Side-chain recognition between a minibinder and an ECF sigma factor

The target is an ECF-subfamily RNA polymerase sigma-70 factor from Actinokineospora globicatena: MTERQERFRWLYREHHGEVHRYVARRLARAADVDDVVAEVFTVMWRRINDVPVAPEALPWLYGVARRVLANEFRRLERRATVVDDAALDEAVESDHADDVLDRLVAIAAFATLGADDREVLRLVAWENLSSTQVAVVLGCLRTTAAMRVRRARRRLLAAMAVVDRPHDGSQRVGTKGAR

The starting binder is a 94-residue miniprotein: MSKKLTAKQKQALEDLFVVVIVNIDDKKAAKKVKKQFRKLFKKWAKGEATVKDVSKFVASVVKLFRDDDDDDDDRDDRKEKLVELLIQFLALLA

In silico complex, binder last:
């Protein structure tokens, strides 16, 4: 067995579970998870010499997974915009019984964040990454990653404060959601 | 017979977990909360998570925040807000 093959097998065994969980948390359809995970490790095999030593190996793999997921979402968007009347049959009835969950302060606030802000907060919470490790995922400077994490957290706190005022509706009555 | 979580309830719990974790300044406390969630997540991954399991998770986190209250600063107010959020969530699962 070559050194390349041994390194791949070790990295796969060590990190497959975490990569699978990362992808599963970000895909709506569980059926697509295994294909995305397989693509991530195909990229790792092709780029084995670019994989950093621990502890950055896993964040590097998350970076690959993030890009593979972004490509998957763009592919789905193009299909939706090009092939269209059949898409109406895909519309799943919204579960109105669960609409009450959307009104919880935390969930409502988190939903107001942009996708990038939500992702950096997920990386900290779910993937348990430091700002240095977030920088590896995003392919940016450590100080940029730290700023983006702080900014996302501040935006979340601000959003929670706005949503958390149910009895004093007089001040923000014409909220941005009114549009 | 405990009710199993719907897909939306699981997503809401996942989002709530992010909100809770990023609002804990103490890394030791955040690590403890993540440990409690790992127990719930194992059941969730098997399709066995129930409202009772979520109740146990919430109770554990609430106890953790209240037992770790040696600080009398403004951080205690934030912990109380997080506790309120967790209790509201649990009430909506009932």
């Amino acid at each position: 067995m070559t050194e390349r093959q041994e390194r791949f097998r070790w990295l796969y065994r060590e990190h497959h579970g975490e990569v699978h969980r990362y992808v599963a948390r970000r895909l709506a359809r569980a059926a697509d998870v295994d294909d995305v995970v397989a693509e991530v490790f195909t990229v790792m095999w092709r780029r084995i010499n670019d994989v950093p030593v621990a502890p950055e190996a896993l964040p590097w793999l998350y970076g690959v997974a993030r890009r593979v997921l972004a490509n998957e979402f763009r592919r789905l968007e193009r299909r939706a915009t090009v092939v269209d009347d059949a898409a109406l049959d895909e519309a799943v009835e919204s579960d109105h019984a669960d609409d009450v969950l959307d009104r919880l302060v935390a969930i409502a606030a988190f939903a107001t964040l942009g996708a990038d802000d939500r992702e950096v907060l997920r990386l900290v919470a779910w993937e348990n990454l430091s700002s240095t490790q977030v920088a590896v995922v995003l392919g940016c400077l450590r100080t940029t990653a730290a700023m983006r994490v702080r900014r996302a957290r501040r935006r979340l706190l601000a959003a929670m404060a706005v949503v958390d005022r149910p009895h004093d509706g007089s001040q923000r009555v014409g909220t941005k959601g009114a549009r | 017979m405990s009710k199993k979580l719907t897909a939306k309830q699981k997503q809401a719990l996942e989002d709530l977990f992010v909100v809770v974790i990023v609002n804990i300044d103490d890394k030791k406390a955040a690590k403890k909360v993540k440990k409690q969630f790992r127990k719930l997540f194992k059941k969730w991954a098997k399709g066995e998570a129930t409202v009772k399991d979520v109740s146990k998770f919430v109770a554990s986190v609430v106890k953790l925040f209240r037992d770790d209250d040696d600080d009398d600063d403004d951080r205690d107010d934030r912990k109380e807000k997080l506790v309120e959020l967790l209790i509201q969530f649990l009430a909506l699962l009932a």

The site is largely helical and nonpolar. Binder helix 1 lies across target Leu101, Ile107, Phe110, Leu121, Ala125, Trp126, Leu156 and Met160. Helix 2 reaches target Trp126 and Asn128, and helix 4 covers target Val100, Leu101 and Leu104. Charged target residues, including Asp98, Arg122 and Arg153, border this surface.

All structures and outcomes here are computed, with a predicted interface score standing in for experiment. Each round makes substitutions in the parent, the best binder so far.

Round 1 combines Asp25Glu, Lys34Arg, Arg38Asp and Leu85Val, and predicted affinity rises. In helix 2, Arg34 keeps lysine's hydrogen bond to target Asn128 and adds one to the Ala125 backbone, plausibly through its broader guanidinium group. Glu25 gives up a salt bridge to target Arg153, Val85 packs less than leucine, and position 38 makes no steady contact. The set becomes the parent.

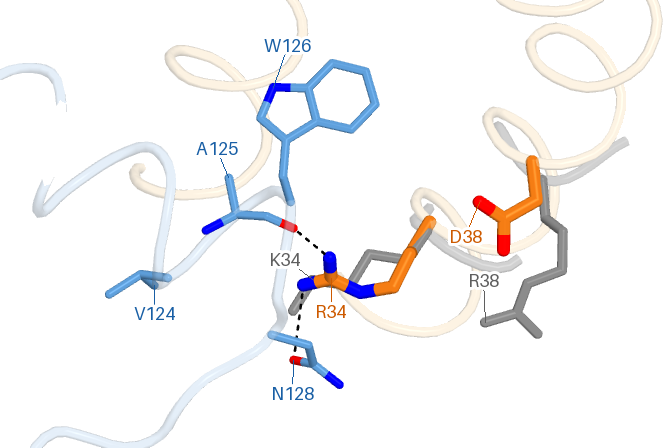
Lys34Arg and Arg38Asp near target Ala125 and Asn128, with old side chains gray, new ones orange and target residues blue. These views use one predicted model apiece and draw its polar contacts as dashes; a bond that most other predictions lack is treated as absent in the text.

Round 2 introduces Glu14Gln and Asp15Ala, which are predicted to destabilize the complex. Gln14 adds a hydrogen bond to the backbone of target Arg25. Ala15 touches target Ile107 and Phe110 but cannot keep aspartate's salt bridge to Arg122, and binder Val19 loses Phe110. Which change matters is unresolved.

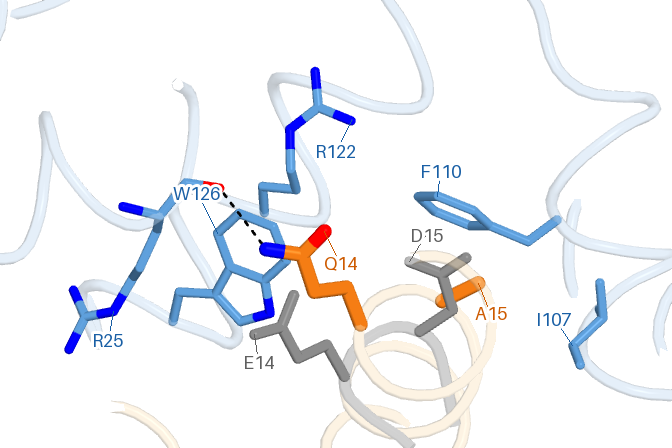
Asp15Ala and Glu14Gln with target Arg25, Phe110, Arg122 and Trp126.

In round 3, Ala12Lys, Arg34Lys and Gln88Arg give a predicted loss. Lys12 pairs with target Asp102 while binder Lys8 loses that partner, so a salt bridge merely moves. Lys34 retains both hydrogen bonds and Arg88 still meets target Leu104, leaving no clear cause.

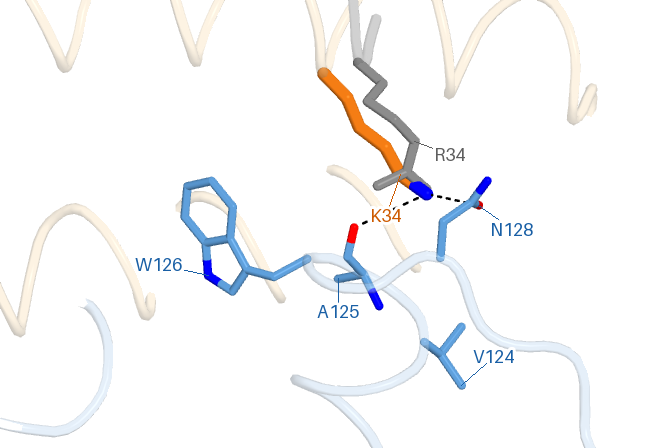
Arg34Lys beside target Ala125 and Asn128.

Round 4 tries Asp15Met, Leu16Trp, Phe17Met and Leu92Val. The variant is far inferior by the score and cannot be placed reliably. In the parent, Phe17 lies against target Ala125 and Trp126, and Leu92 against Val100, Leu101 and Leu104. Weakening both patches while adding bulk at 16 may spoil the fit.

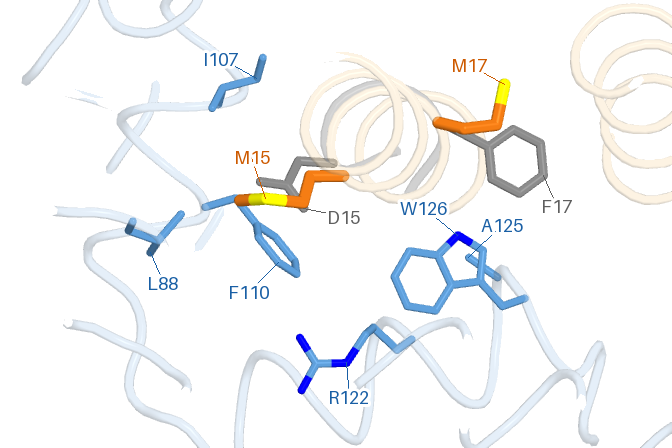
Asp15Met and Phe17Met with target Phe110, Arg122, Ala125 and Trp126.

Round 5 pairs Asn23Leu with Phe41Tyr, for a large predicted gain. Asn23, in helix 1, only grazes target Leu156, Leu157 and Met160, whereas leucine packs against all three. Position 41 touches target Trp126 with either ring. Matching a nonpolar side chain to a nonpolar patch is the likelier explanation, though neither substitution is tested alone. Both pass into the new parent.

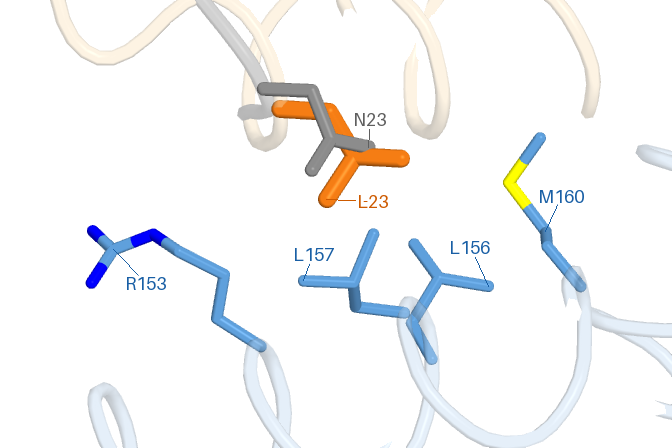
Asn23Leu among target Arg153, Leu156, Leu157 and Met160.

With Lys8Arg, Asp74Glu and Glu84Phe in round 6, predicted affinity falls. Arg8 forms salt bridges to target Asp98 and Asp102, but binder Lys81 loses its bridge to Asp164. Positions 74 and 84 make no steady target contact. New ion pairs evidently do not guarantee a better score.

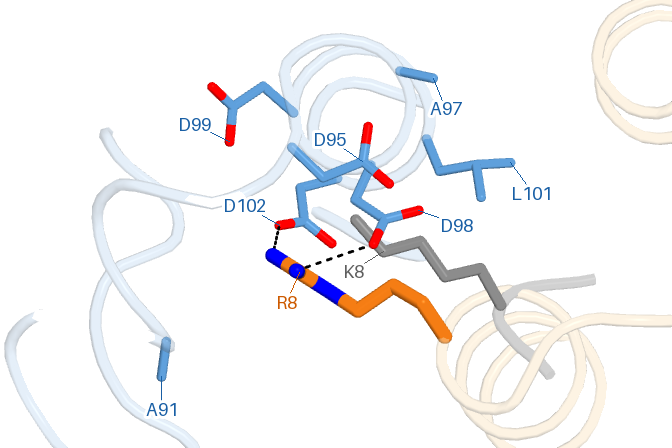
Lys8Arg near target Asp95, Asp98, Asp99 and Asp102.

Round 7 makes Glu14Phe and Leu16Phe, a pair predicted to be severely damaging. The first ring meets target Arg25 and Trp126, the second Ala106 and Ile107. Meanwhile binder Val18 loses target Trp126 and Leu23 loses Leu157, suggesting that the added bulk unseats helix 1.

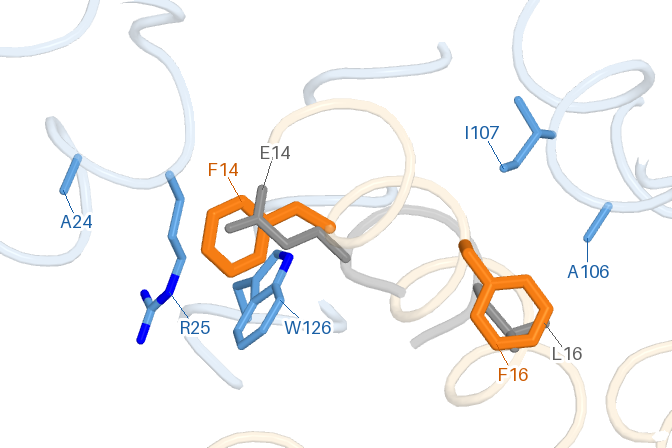
Glu14Phe and Leu16Phe with target Arg25, Ala106, Ile107 and Trp126.

In round 8, Asp15Glu, Phe17Leu, Val18His and Leu92Asn bring a steep predicted loss, with no dependable binding geometry. The parent's Val18 sits among target Phe110, Leu121, Arg122, Ala125 and Trp126, where a larger, polar histidine probably fits poorly. Asn92 likewise replaces a hydrophobic contact with an amide.

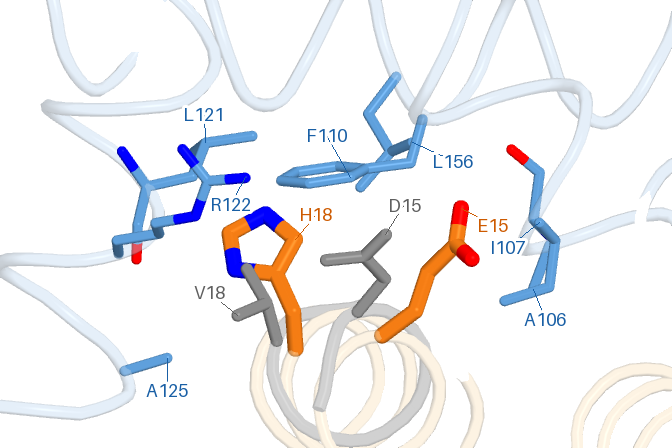
Val18His and Asp15Glu laid onto the parent's pose near target Phe110, Leu121 and Arg122.

Round 9 tests Lys8Gln and Glu25Thr, and predicted affinity falls sharply. Neutral Gln8 leaves target Asp98, while Thr25 loses a faint contact with Arg153. Binder Val18, Val19 and Leu23 each shed a packing partner, so these peripheral charges may help position the helix.

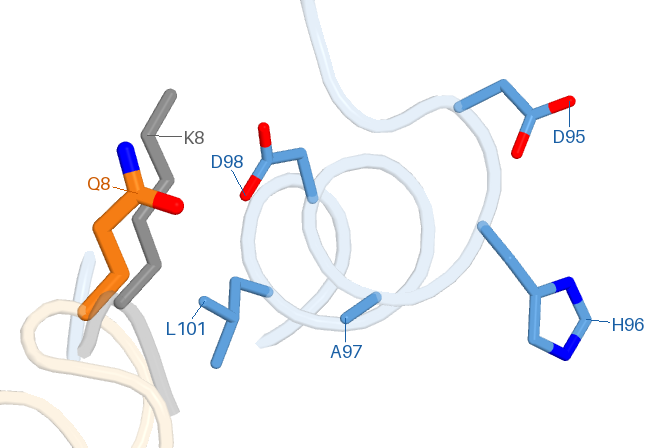
Lys8Gln near target Asp95, Asp98 and Leu101.

Round 10 combines Lys8Asn, Ala12Phe, Glu14Phe and Gln88Met, which are predicted to destabilize the complex greatly. Phe12, Phe14 and Met88 add contacts with target Ile107, Arg25 and Arg103, respectively. However, Asn8 abandons target Asp98 and binder Val19 loses Phe110. Extra peripheral packing apparently fails to compensate.

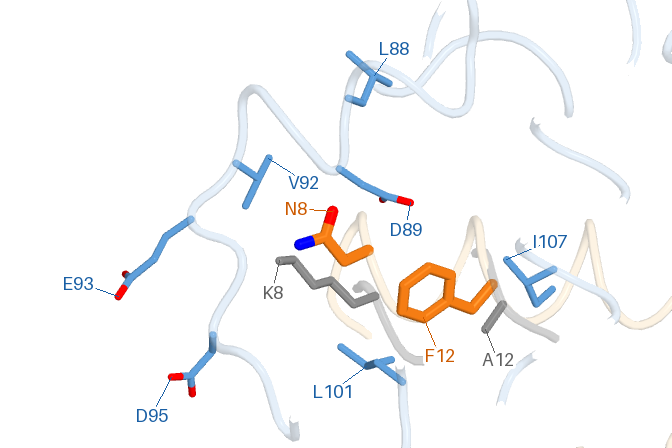
Ala12Phe and Lys8Asn with target Glu93, Leu101 and Ile107.

Phe17Tyr, Val22Ser and Phe37Tyr, in round 11, are far inferior by the score. Both tyrosines lose the contact their phenylalanines make with target Trp126. Ser22 keeps the backbone hydrogen bond to target Arg153 but not valine's packing on Leu121 and Leu156. Each substitution adds a hydroxyl where nonpolar contact appears useful.

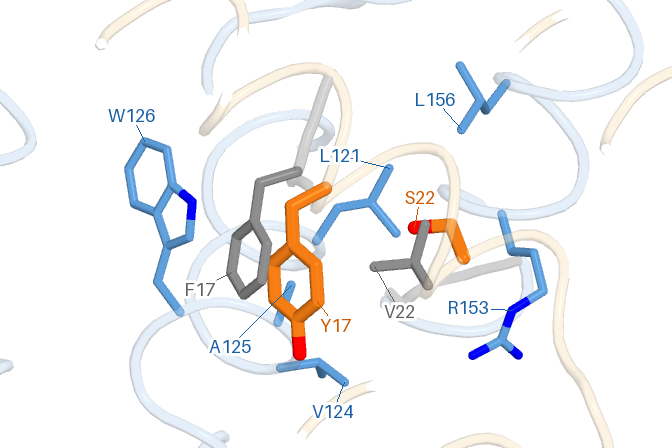
Val22Ser and Phe17Tyr with target Leu121, Trp126, Arg153 and Leu156.

Round 12 brings Lys8Gln, Ala12Ser and Tyr41Arg, and a predicted loss. Gln8 still touches target Asp98, though without a complementary charge, and Ser12 only brushes Leu101. Arg41 trades aromatic packing on target Trp126 for a place near Arg25, where like charges probably repel.

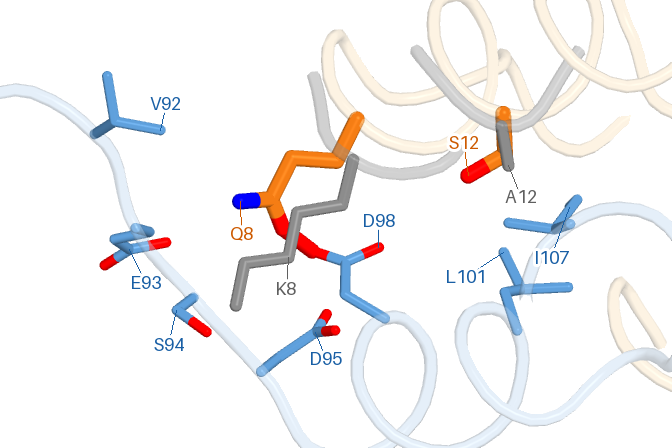
Lys8Gln and Ala12Ser near target Asp98, Leu101 and Ile107.

In round 13, Phe17Tyr, Val22Leu and Arg78Lys are predicted to be damaging. Tyr17 this time holds target Trp126 but loses Ala125, while Lys78 preserves contact with Leu157. Leu22 keeps target Leu121 but loses Leu156 and the Arg153 hydrogen bond. Taken with serine, this suggests that position 22 needs valine's compact shape as well as its hydrophobicity.

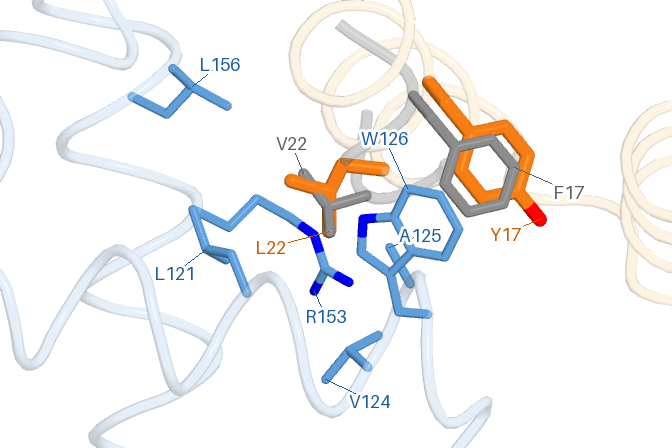
Val22Leu and Phe17Tyr with target Leu121, Ala125, Trp126 and Leu156.

Round 14 introduces Val19Met and Phe89Met, and predicted affinity drops steeply. The binder shifts, with Met19 gaining target Ile107 but losing Met160. In helix 4, Met89 keeps none of phenylalanine's packing on target Leu101 and Leu104. Flexible chains may locate the helices less precisely than a branch or ring.

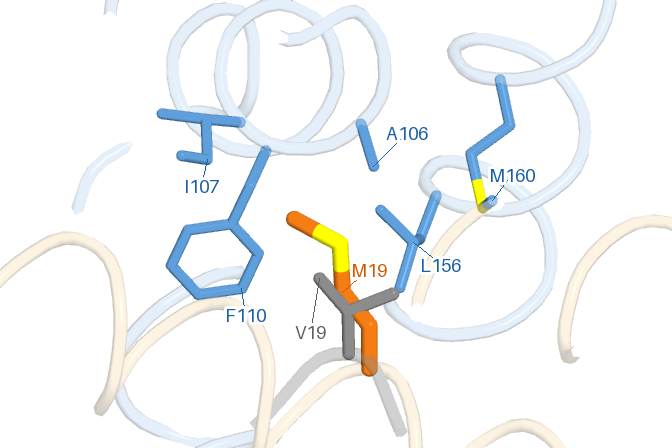
Val19Met among target Ala106, Ile107, Phe110, Leu156 and Met160.

Round 15 applies the reversions Leu23Asn, Arg34Lys and Tyr41Phe, giving a large predicted loss. Asn23 scarcely reaches the target's leucine patch, Lys34 loses hydrogen bonds to the target backbone at Val124 and Ala125, and Phe41 moves from target Trp126 to Arg25. This supports the parent's residues as a group.

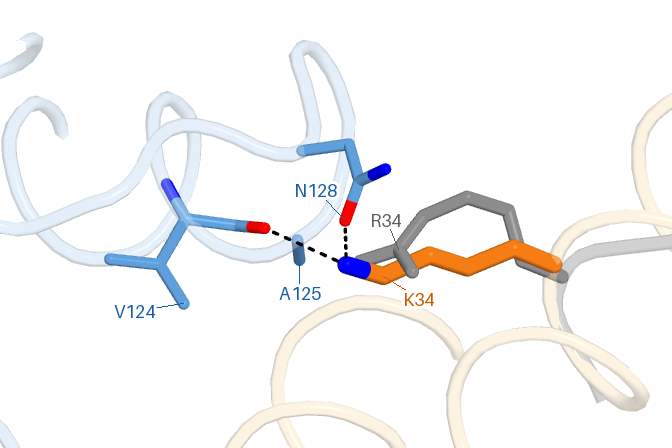
Arg34Lys beside target Val124, Ala125 and Asn128.

Ala12Val and Leu16Glu, in round 16, are predicted to destabilize the complex severely, and no reliable pose emerges. The parent's Ala12 rests on target Leu101, and Leu16 lightly touches Ala106 and Ile107. A carboxylate may be costly beside this nonpolar surface, and valine favors helix less than alanine does.

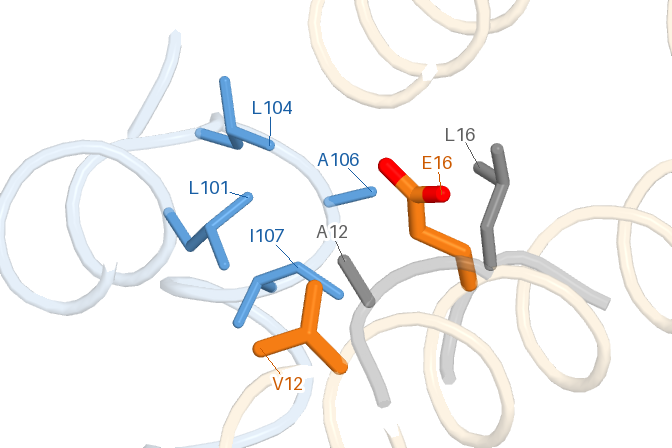
Ala12Val and Leu16Glu with target Leu101, Ala106 and Ile107.

Round 17 pairs Asp15Leu with Val18Lys. The result is far inferior by the score, and its placement is uncertain. Lysine would put a positive charge into valine's largely nonpolar pocket, beside target Arg122, just as Leu15 removes that arginine's acidic partner. As with histidine, poor tolerance at 18 is a reasonable inference.

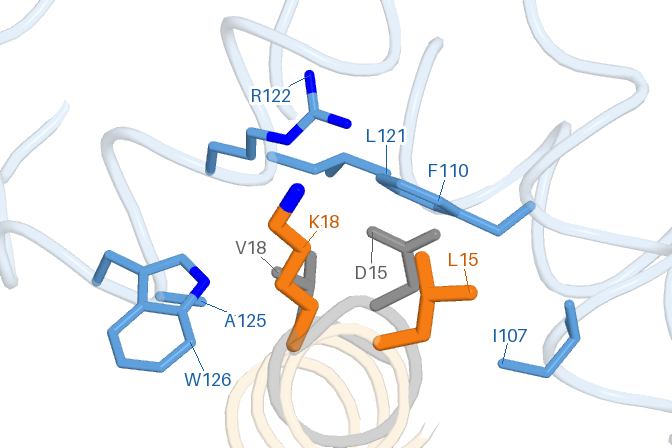
Val18Lys and Asp15Leu laid onto the parent's pose near target Phe110, Leu121 and Arg122.

Round 18 combines Ala7Arg, Glu14Met and Asp15Thr, which are predicted to be advantageous. Arg7 forms a salt bridge to target Asp95, where alanine makes no steady contact, and binder Thr6 gains a hydrogen bond to Asp98. Met14 packs on target Arg25 and Trp126. Thr15 meets target Ile107 and Phe110 while giving up the Arg122 salt bridge, which is therefore dispensable in this setting. All three are kept.

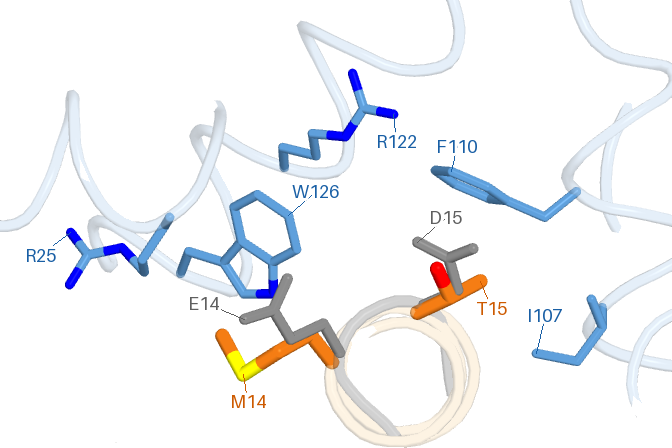
Asp15Thr and Glu14Met with target Arg25, Ile107, Phe110 and Trp126.

The best design carries the substitutions of rounds 1, 5 and 18, has a confidently modelled interface, and is far superior to the start by the score: MSKKLTRKQKQALMTLFVVVIVLIEDKKAAKKVRKQFDKLYKKWAKGEATVKDVSKFVASVVKLFRDDDDDDDDRDDRKEKLVEVLIQFLALLA

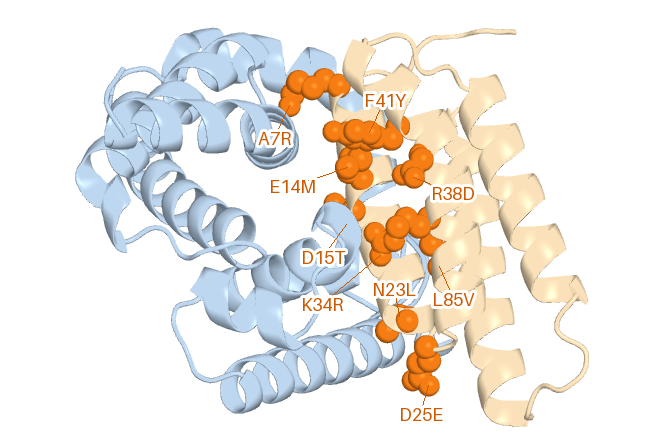
The whole final complex, with the target pale blue, the binder pale orange and side chains that differ from the start as orange spheres.

The predictions favor a closely fitted hydrophobic face on binder helix 1: phenylalanine at 17 against target Ala125 and Trp126, compact valines at 18, 19 and 22 over Phe110, Leu121 and Leu156, and leucine at 23 against Leu156, Leu157 and Met160. Binder Phe89 and Leu92 cover the target's Leu101 patch. At the edges, they favor basic residues at binder 7 and 8 facing the target's aspartates, Arg34 donating hydrogen bonds to target Ala125 and Asn128, methionine at 14, threonine at 15 and an aromatic ring at 41. Because substitutions come in groups, these individual preferences remain inferences. The predictions disfavor polar or longer side chains at 18 and 22, aromatic bulk at 12, 14 and 16, an acid at 16, and a positive charge at 41 near target Arg25.